Changes to a nanobody against a DUF1499 domain-containing protein

The target is a DUF1499 domain-containing protein from Myxococcia.

Target sequence: MTTSSCTTASDSARSKPIPKLLPCSDSPNCVSSDSPPGSHFVAPLVIEGSPKVAWATLVEKVSKWPRTEIVSEGKDALSLECRSSFFRFVDDVQVQLRASEGVIAVRSASRVGYTDFGVNRSRVEELRSELQKAGVVR

Starting nanobody, numbered sequentially along the chain: QVQLVESGGGLVQAEGSLRLSCLVSGDIDIDHIMGWYRQAPGKQREFVARILSTGSTNYADSVRGRFTISKDNSKKTLYLQMGSLQPEDTAVYYCRLLGDDAYWGQGTQVTVSS

In silico complex, binder last:
Amino acid sequence: MTTSSCTTASDSARSKPIPKLLPCSDSPNCVSSDSPPGSHFVAPLVIEGSPKVAWATLVEKVSKWPRTEIVSEGKDALSLECRSSFFRFVDDVQVQLRASEGVIAVRSASRVGYTDFGVNRSRVEELRSELQKAGVVR
Amino acid sequence: QVQLVESGGGLVQAEGSLRLSCLVSGDIDIDHIMGWYRQAPGKQREFVARILSTGSTNYADSVRGRFTISKDNSKKTLYLQMGSLQPEDTAVYYCRLLGDDAYWGQGTQVTVSS
């Protein structure tokens, strides 16, 4: 019997910022630009022009998303909580500026449930579209 | 070590004005996303206003046009200018600074009487 009377793994997961995007689990409710090719993969946001301008534009756009809370801001990272059209679901969105690679990495994933009906992928593609219209990503 | 201290709350008559301040102390600058939230008795905390590091601002619909968020980097202070106050604005107002962790002040009470 371990001396821990609680779930040590969950404490570790909550106590640290995510310096790199986590892989998706097997559930089809997660997409990430760090995923290997397949159903969890979504293309990163390929920066057009200044990385600083692209990042600032992204932060401006997501700050105005409906039902969205910005929950942390790291040096080159932002974490959001988005409430989906399903009342009980919270989706987590993580974006990370990788200026040396010319991209913004992105992960969108539901906290609970199995299927997201494509919501997480759609969210990333809508963000891409907004940034494309602003001229800061390809 | 980071501390946010709100001030400027109090009792004010309807249609009055108040200016809230949030002084940030500790080993952090205020070149971060910052905001004001409020919580009325028996209600969930709600977003009031946000200012990005670029200076861009966003407001809840219920306060747009009446409240103005601003900050003074040299004083490490966030402000909320509240005008045309109504009884439904009565709440505890909280300052928030986003960094690797979110930082919250202890809150300041605003009470709007009719």
């Amino acid at each position: 019997m371990t001396t821990s009377s609680c779930t040590t793994a969950s404490d570790s997961a909550r106590s640290k910022p995510i310096p790199k995007l986590l892989p998706c689990s097997d559930s089809p409710n997660c997409v990430s630009s760090d995923s290997p090719p397949g159903s969890h993969f979504v293309a990163p946001l390929v920066i057009e022009g200044s990385p600083k301008v692209a990042w600032a534009t992204l932060v401006e756009k997501v700050s105005k998303w409906p039902r969205t809370e910005i929950v942390s801001e790291g040096k080159d990272a932002l974490s959001l909580e988005c409430r989906s059209s399903f009342f009980r679901f919270v989706d987590d969105v993580q974006v990370q500026l990788r200026a040396s690679e010319g991209v913004i990495a992105v992960r969108s994933a539901s906290r609970v449930g199995y299927t997201d009906f494509g919501v997480n992928r759609s969210r990333v593609e809508e963000l891409r579209s907004e940034l494309q219209k602003a001229g800061v990503v390809r | 070590q980071v501390q946010l201290v709100e001030s400027g709350g109090g009792l004010v008559q309807a249609e009055g004005s108040l200016r809230l301040s949030c002084l940030v102390s500790g080993d952090i600058d205020i070149d971060h996303i910052m905001g004001w939230y409020r919580q009325a008795p028996g209600k969930q905390r709600e977003f009031v206003a946000r200012i990005l590091s670029t200076g861009s601002t966003n407001y809840a619909d219920s306060v747009r046009g009446r409240f103005t968020i601003s900050k003074d980097n040299s004083k490490k202070t966030l402000y909320l200018q509240m005008g045309s106050l109504q009884p439904e604005d009565t709440a505890v107002y909280y300052c928030r600074l986003l960094g690797d962790d979110a930082y919250w002040g202890q809150g300041t009470q605003v009470t709007v009487s009719s």

All structures and binding outcomes here are computed predictions, and none has been measured at the bench.

Round 1 tries Leu52→Tyr in the binder's CDR2, where the leucine rests against Val59, Glu60 and Ser63 on a target helix. After this change, the binder is predicted to hold the target far more loosely than the starting design, which remains the running best. The variant has no reliable placement on the target. A likely reason is that this helical surface accommodates a compact aliphatic side chain but not a long, rigid aromatic one.

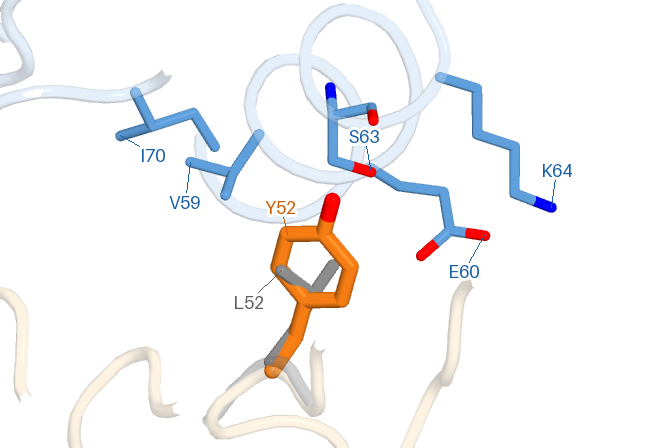
Leu52→Tyr laid onto the earlier pose, with the old side chain gray, the new one orange, and target Val59, Glu60, Ser63, Lys64 and Ile70 blue. These views use one predicted model apiece and draw its polar contacts as dashes; the text goes by what most predictions agree on, which may be fewer bonds.

Round 2 pairs His32→Arg with Ile33→Tyr in CDR1. His32 only grazes target Glu73, while Ile33 lies against target Ile70 and Glu73 and hydrogen-bonds to Glu73 through its backbone. When the pair is introduced into the running best, predicted binding declines steeply. No convincing complex emerges. Tyrosine may be too bulky for the space beside Ile70, though the arginine could also contribute.

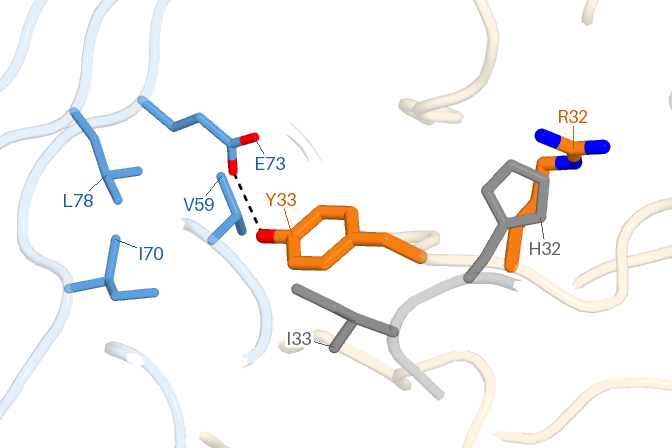
His32→Arg and Ile33→Tyr beside target Val59, Ile70, Glu73 and Leu78.

Round 3 makes Ile33→Val alone, shortening the side chain that meets target Ile70 and Glu73. For this variant, binding is expected to decrease sharply relative to the running best. Its position on the target becomes uncertain. Valine keeps the branching and hydrophobic character of isoleucine and is just a carbon shorter, which suggests that the site depends on a close fit.

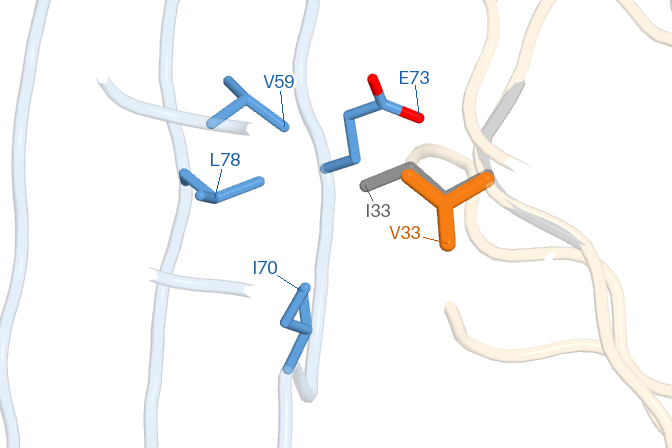
Ile33→Val laid onto the earlier pose, near target Val59, Ile70, Glu73 and Leu78.

Round 4 tries Leu98→Ala in CDR3, where the leucine leans on target Ile70. If the binder is given this change, it is predicted to bind the target worse. Ala98 contacts target Ser72 instead, and binder Asp100 loses its main-chain hydrogen bond with target Glu73. Alanine probably cannot reach far enough to cover the hydrophobic Ile70 on the target strand.

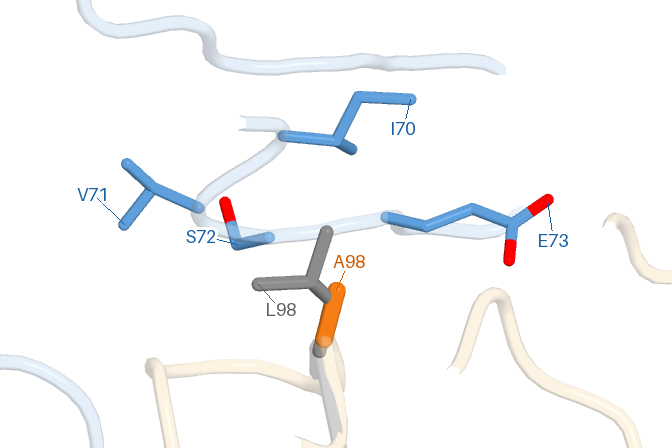
Leu98→Ala with the old binder laid onto the new pose, alongside target Ile70, Val71, Ser72 and Glu73.

Round 5 combines Ile33→Leu with Arg96→His. Ile33 sits against target Ile70 and Glu73, and Arg96 in CDR3 forms a salt bridge with target Glu69 and a hydrogen bond to the Ile70 backbone. Predicted affinity for the variant goes far down, and no dependable binding mode is found. Leucine branches differently from isoleucine, and histidine is shorter than arginine and mostly uncharged, so either change could be responsible.

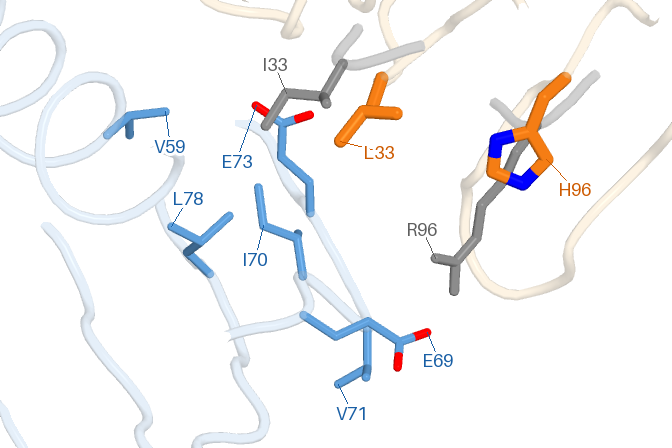
Ile33→Leu and Arg96→His with target Val59, Glu69, Ile70, Val71, Glu73 and Leu78.

Round 6 makes Arg50→Ile and Arg96→Asn. Arg50 in CDR2 hydrogen-bonds to the backbone of target Ser63 and lies along Ile70, while Arg96 engages target Glu69 and the Ile70 backbone. The computed effect on target engagement is a large reduction. The binder cannot be placed with any certainty. Removing long, positively charged hydrogen-bond donors near an acidic strand is a plausible cause, but the share of each is unknown.

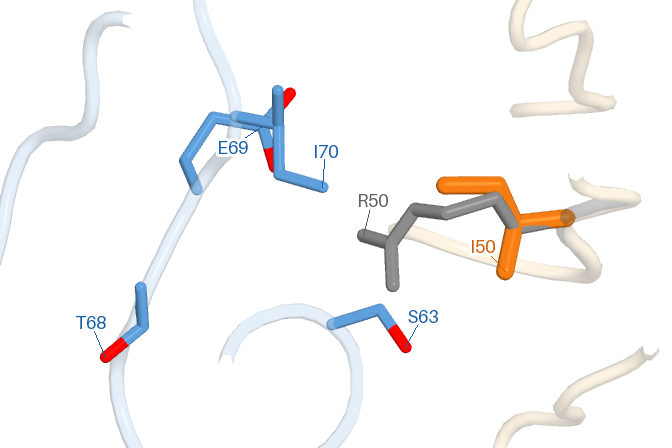
Arg50→Ile laid onto the earlier pose, near target Ser63, Thr68, Glu69 and Ile70.

Round 7 joins Leu52→Arg to Ala102→Phe. Leu52 covers target Val59, Glu60 and Ser63, and Ala102 in CDR3 just brushes target Val71. After these changes, the modelled binder holds on far more loosely than the running best does. There is no trustworthy structure from which to read contacts. A long, charged side chain may suit the helical patch poorly, although the added bulk at position 102 may matter too.

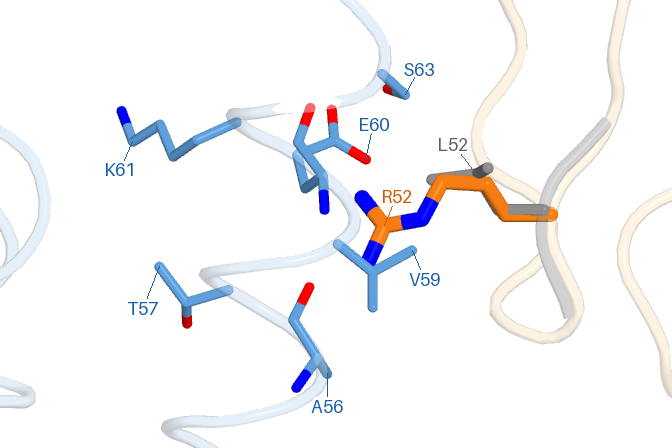
Leu52→Arg laid onto the earlier pose, near target Ala56, Thr57, Val59, Glu60, Lys61 and Ser63.

Round 8 tries Arg50→Leu, replacing the residue that spans the target's Ser63 backbone and Ile70. When it is introduced into the running best, predicted binding declines. Leu50 makes only glancing contact with those residues. Binder Tyr37 loses its hydrogen bond and packing with target Glu69, although Arg96 gains a hydrogen bond to the target's Val71 backbone. Position 50 seems to need a polar tip that can bond to the target's main chain, which leucine lacks.

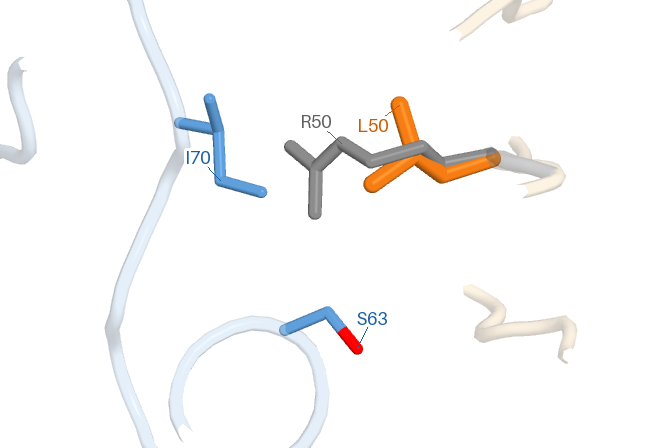
Arg50→Leu with the old binder laid onto the new pose, beside target Ser63 and Ile70.

Round 9 makes Leu52→His and Ala102→His, at the contact with target Val59, Glu60 and Ser63 and the faint one with target Val71. With both in place, binding is expected to decrease greatly. The variant settles into no clear orientation. Although position 102 again confounds the result, tyrosine, arginine and histidine at position 52 all fit the idea that the helix prefers a modest, nonpolar partner.

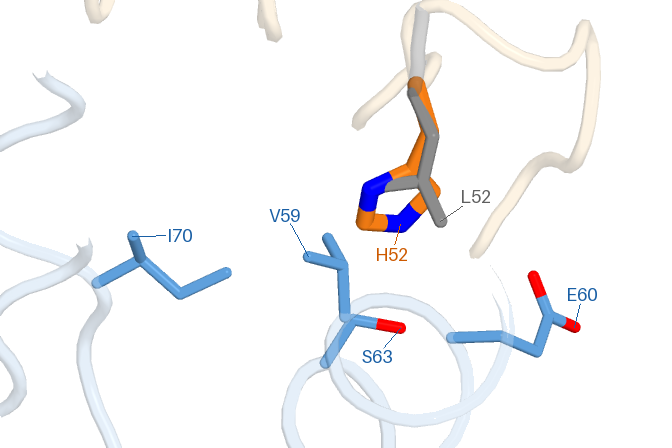
Leu52→His laid onto the earlier pose, near target Val59, Glu60, Ser63 and Ile70.

Round 10 tries Ser56→Thr in CDR2, where the serine hydrogen-bonds to target Glu60. Given this change, the binder is predicted to bind worse. Thr56 hardly reaches Glu60, and binder Asn58 loses its hydrogen bond to the backbone of target Ser63. Threonine retains a hydroxyl, but its extra methyl may turn that group away and nudge the neighboring residues out of position.

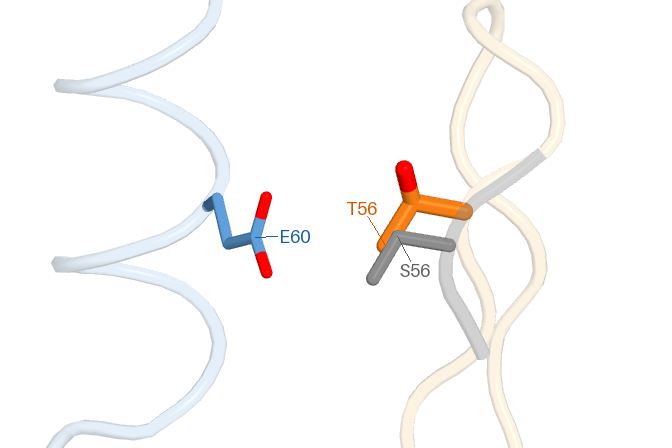
Ser56→Thr beside target Glu60.

Round 11 combines Asn58→Ser with Leu98→Ile. Asn58 bonds to the backbone of target Ser63, and Leu98 rests on target Ile70. Predicted affinity stays about the same, so the starting design is still the running best. Ser58 keeps the hydrogen bond, and Ile98 touches both Ile70 and Ser72. The pair is probably tolerated because each replacement preserves the chemistry of the original contact.

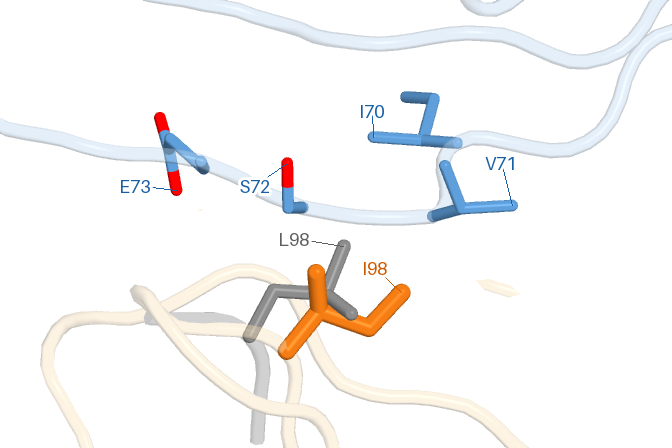
Leu98→Ile alongside target Ile70, Val71, Ser72 and Glu73.

Round 12 makes Arg50→Gln and Thr57→Ser in CDR2. Arg50 contacts the target's Ser63 backbone and Ile70, whereas Thr57 has no consistent partner. Modelled target engagement is greatly improved, and both changes are carried into a new running best.

The binder shifts on the target. Gln50 stays against Ile70 and now hydrogen-bonds to its backbone, and the Ser57 backbone bonds to target Lys64. Binder Phe47 meets target Glu69, while binder Asn58 presses against target Ser63 and bonds to the Trp65 backbone. In exchange, Leu52 leaves target Val59, and Gly99 and Asp100 lose their main-chain bonds with target Glu73. A shorter polar residue at 50 and a smaller one at 57 may let CDR2 sit more closely, but neither change can be credited alone.

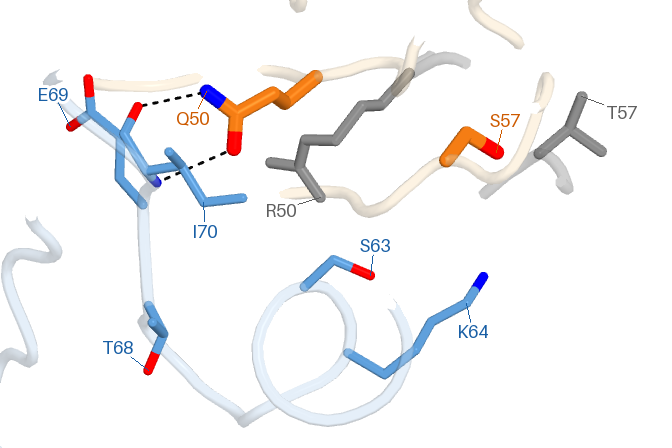
Arg50→Gln and Thr57→Ser with target Ser63, Lys64, Thr68, Glu69 and Ile70.

Round 13 tries Tyr103→Arg at a CDR3 position with no lasting target contact. After this change, the binder is predicted to hold the target more tightly, and the variant becomes the running best. Arg103 makes no lasting contact either, but the backbone of binder Gly99 gains a hydrogen bond to target Glu73. Direct contacts do not explain the gain. An altered loop shape or longer-range attraction to the target's glutamates is possible.

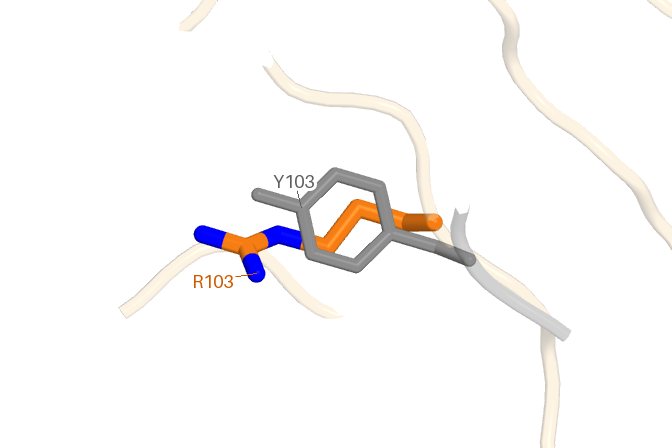
Tyr103→Arg, with no target residue near enough to be drawn.

Round 14 makes Gly99→Ser, at the residue whose backbone now bonds to target Glu73. When it is introduced into the running best, computed binding declines, and the glycine is kept. Ser99 has no stable contact, and binder Leu98 loses the contact it has with Glu73 in the running best. Glycine may allow a backbone shape that keeps this stretch of CDR3 close to the target strand.

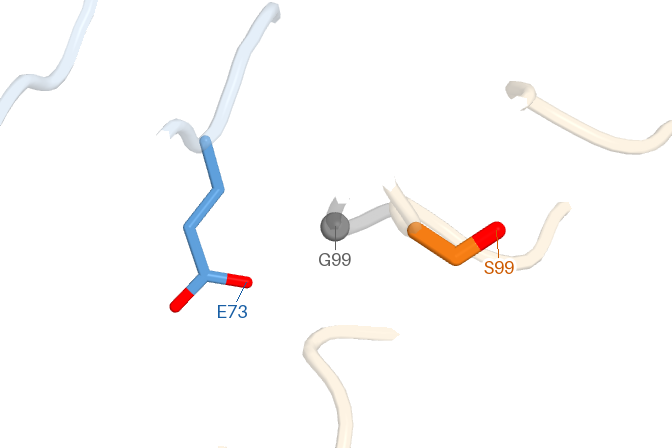
Gly99→Ser near target Glu73.

Round 15 tries Asp100→Pro, where the aspartate only skims target Glu73, Gly74 and Lys75. For this variant, binding is expected to stay roughly level, and the running best is unchanged. Pro100 lightly touches Glu73. Binder Gly99 loses its bond to Glu73, and binder Asp61 no longer rests against target Arg67. Position 100 appears peripheral, and the Gly99 hydrogen bond alone seems unlikely to explain round 14.

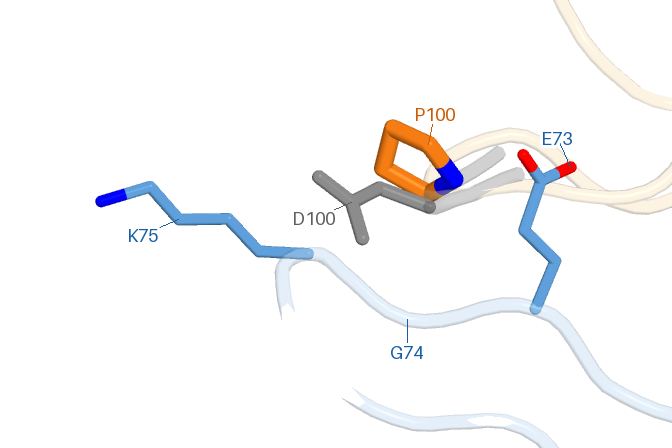
Asp100→Pro near target Glu73, Gly74 and Lys75.

Round 16 pairs Leu98→Asn with Asp100→Met. In the running best, Leu98 lies across target Ile70, Val71 and Glu73, while Asp100 sits at the fringe by target Glu73, Gly74 and Lys75. If the binder is given this pair, it is expected to bind far worse. No well-defined complex results. Since position 100 tolerates proline, a polar amide in place of hydrophobic Leu98 is the likelier cause, though it is not tested alone.

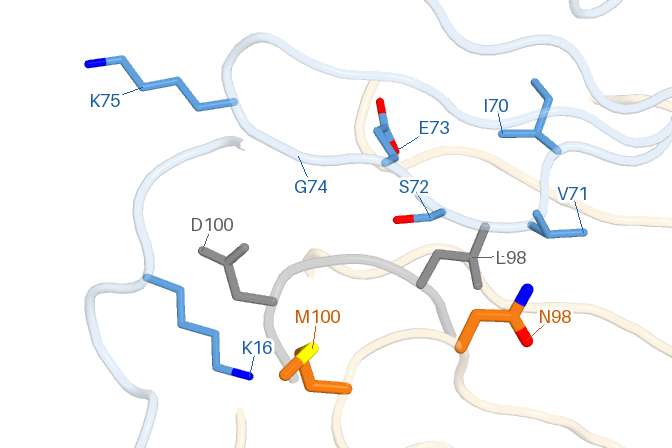
Leu98→Asn and Asp100→Met with target Lys16 and Ile70 through Lys75.

Round 17 makes Leu98→Asp and Gly99→Glu, replacing the leucine over target Ile70, Val71 and Glu73 and the glycine bonded to Glu73. Predicted affinity goes down steeply, and the running best stands. The bound arrangement is unresolved. The new carboxylates may be repelled by Glu73, and the pair also removes both hydrophobic cover and glycine's flexibility.

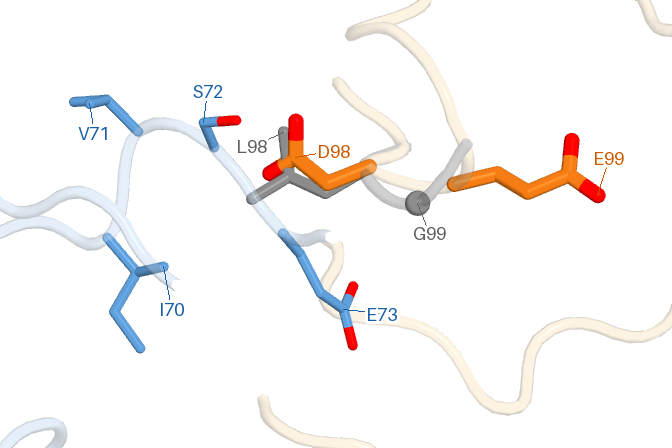
Leu98→Asp and Gly99→Glu laid onto the earlier pose, near target Ile70, Val71, Ser72 and Glu73.

The overall best design comes from round 13 and carries Arg50→Gln, Thr57→Ser and Tyr103→Arg. It is predicted to bind far better than the start, with a confidently modelled interface.

Final sequence: QVQLVESGGGLVQAEGSLRLSCLVSGDIDIDHIMGWYRQAPGKQREFVAQILSTGSSNYADSVRGRFTISKDNSKKTLYLQMGSLQPEDTAVYYCRLLGDDARWGQGTQVTVSS

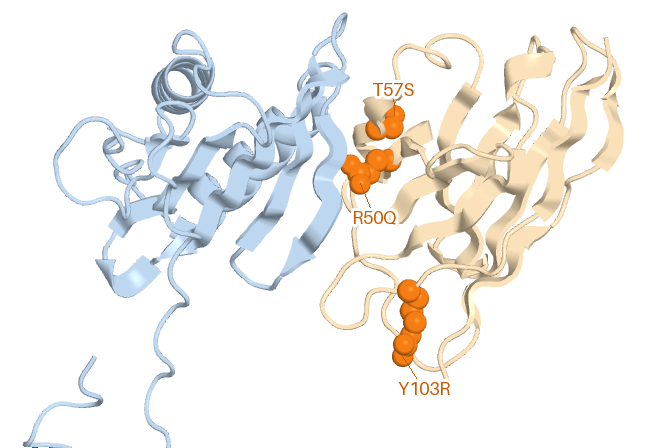
The whole final complex, with the target pale blue, the binder pale orange and the side chains that differ from the start as orange spheres.

The predictions favor a binder that lays closely fitting aliphatic side chains across the target's helix and strand. Binder Ile33 and Leu98 cover target Ile70 and Glu73, with Leu98 also reaching Val71, and Leu52 covers target Val59, Glu60 and Ser63 in the final design. Isoleucine is preferred at 33, where even valine is costly, and leucine at 52. Position 98 appears to accept either.

Around this core, the predictions favor compact polar residues, many of them bonding to the target's backbone. Binder Gln50 bonds to target Ile70, Ser57 through its own backbone to Lys64, Asn58 to Ser63 and Trp65, and Thr54 and Ser56 to Glu60. Gln50 and Ser57 are supported only as a pair. From the framework, Tyr37 and Phe47 meet target Glu69, and Asp61 forms a salt bridge with target Arg67. In CDR3, glycine is favored at 99 and arginine at 103, the latter apparently acting indirectly, while 100 has some latitude. The role of Arg96 is unsettled, since it is never changed alone and is not among the final design's main contacts.

The predictions argue against shrinking the side chains at 33 or 98, placing bulky or polar residues in the aliphatic core, making 50 purely hydrophobic, adding a branch at 56, or putting acidic residues at 98 and 99 beside target Glu73.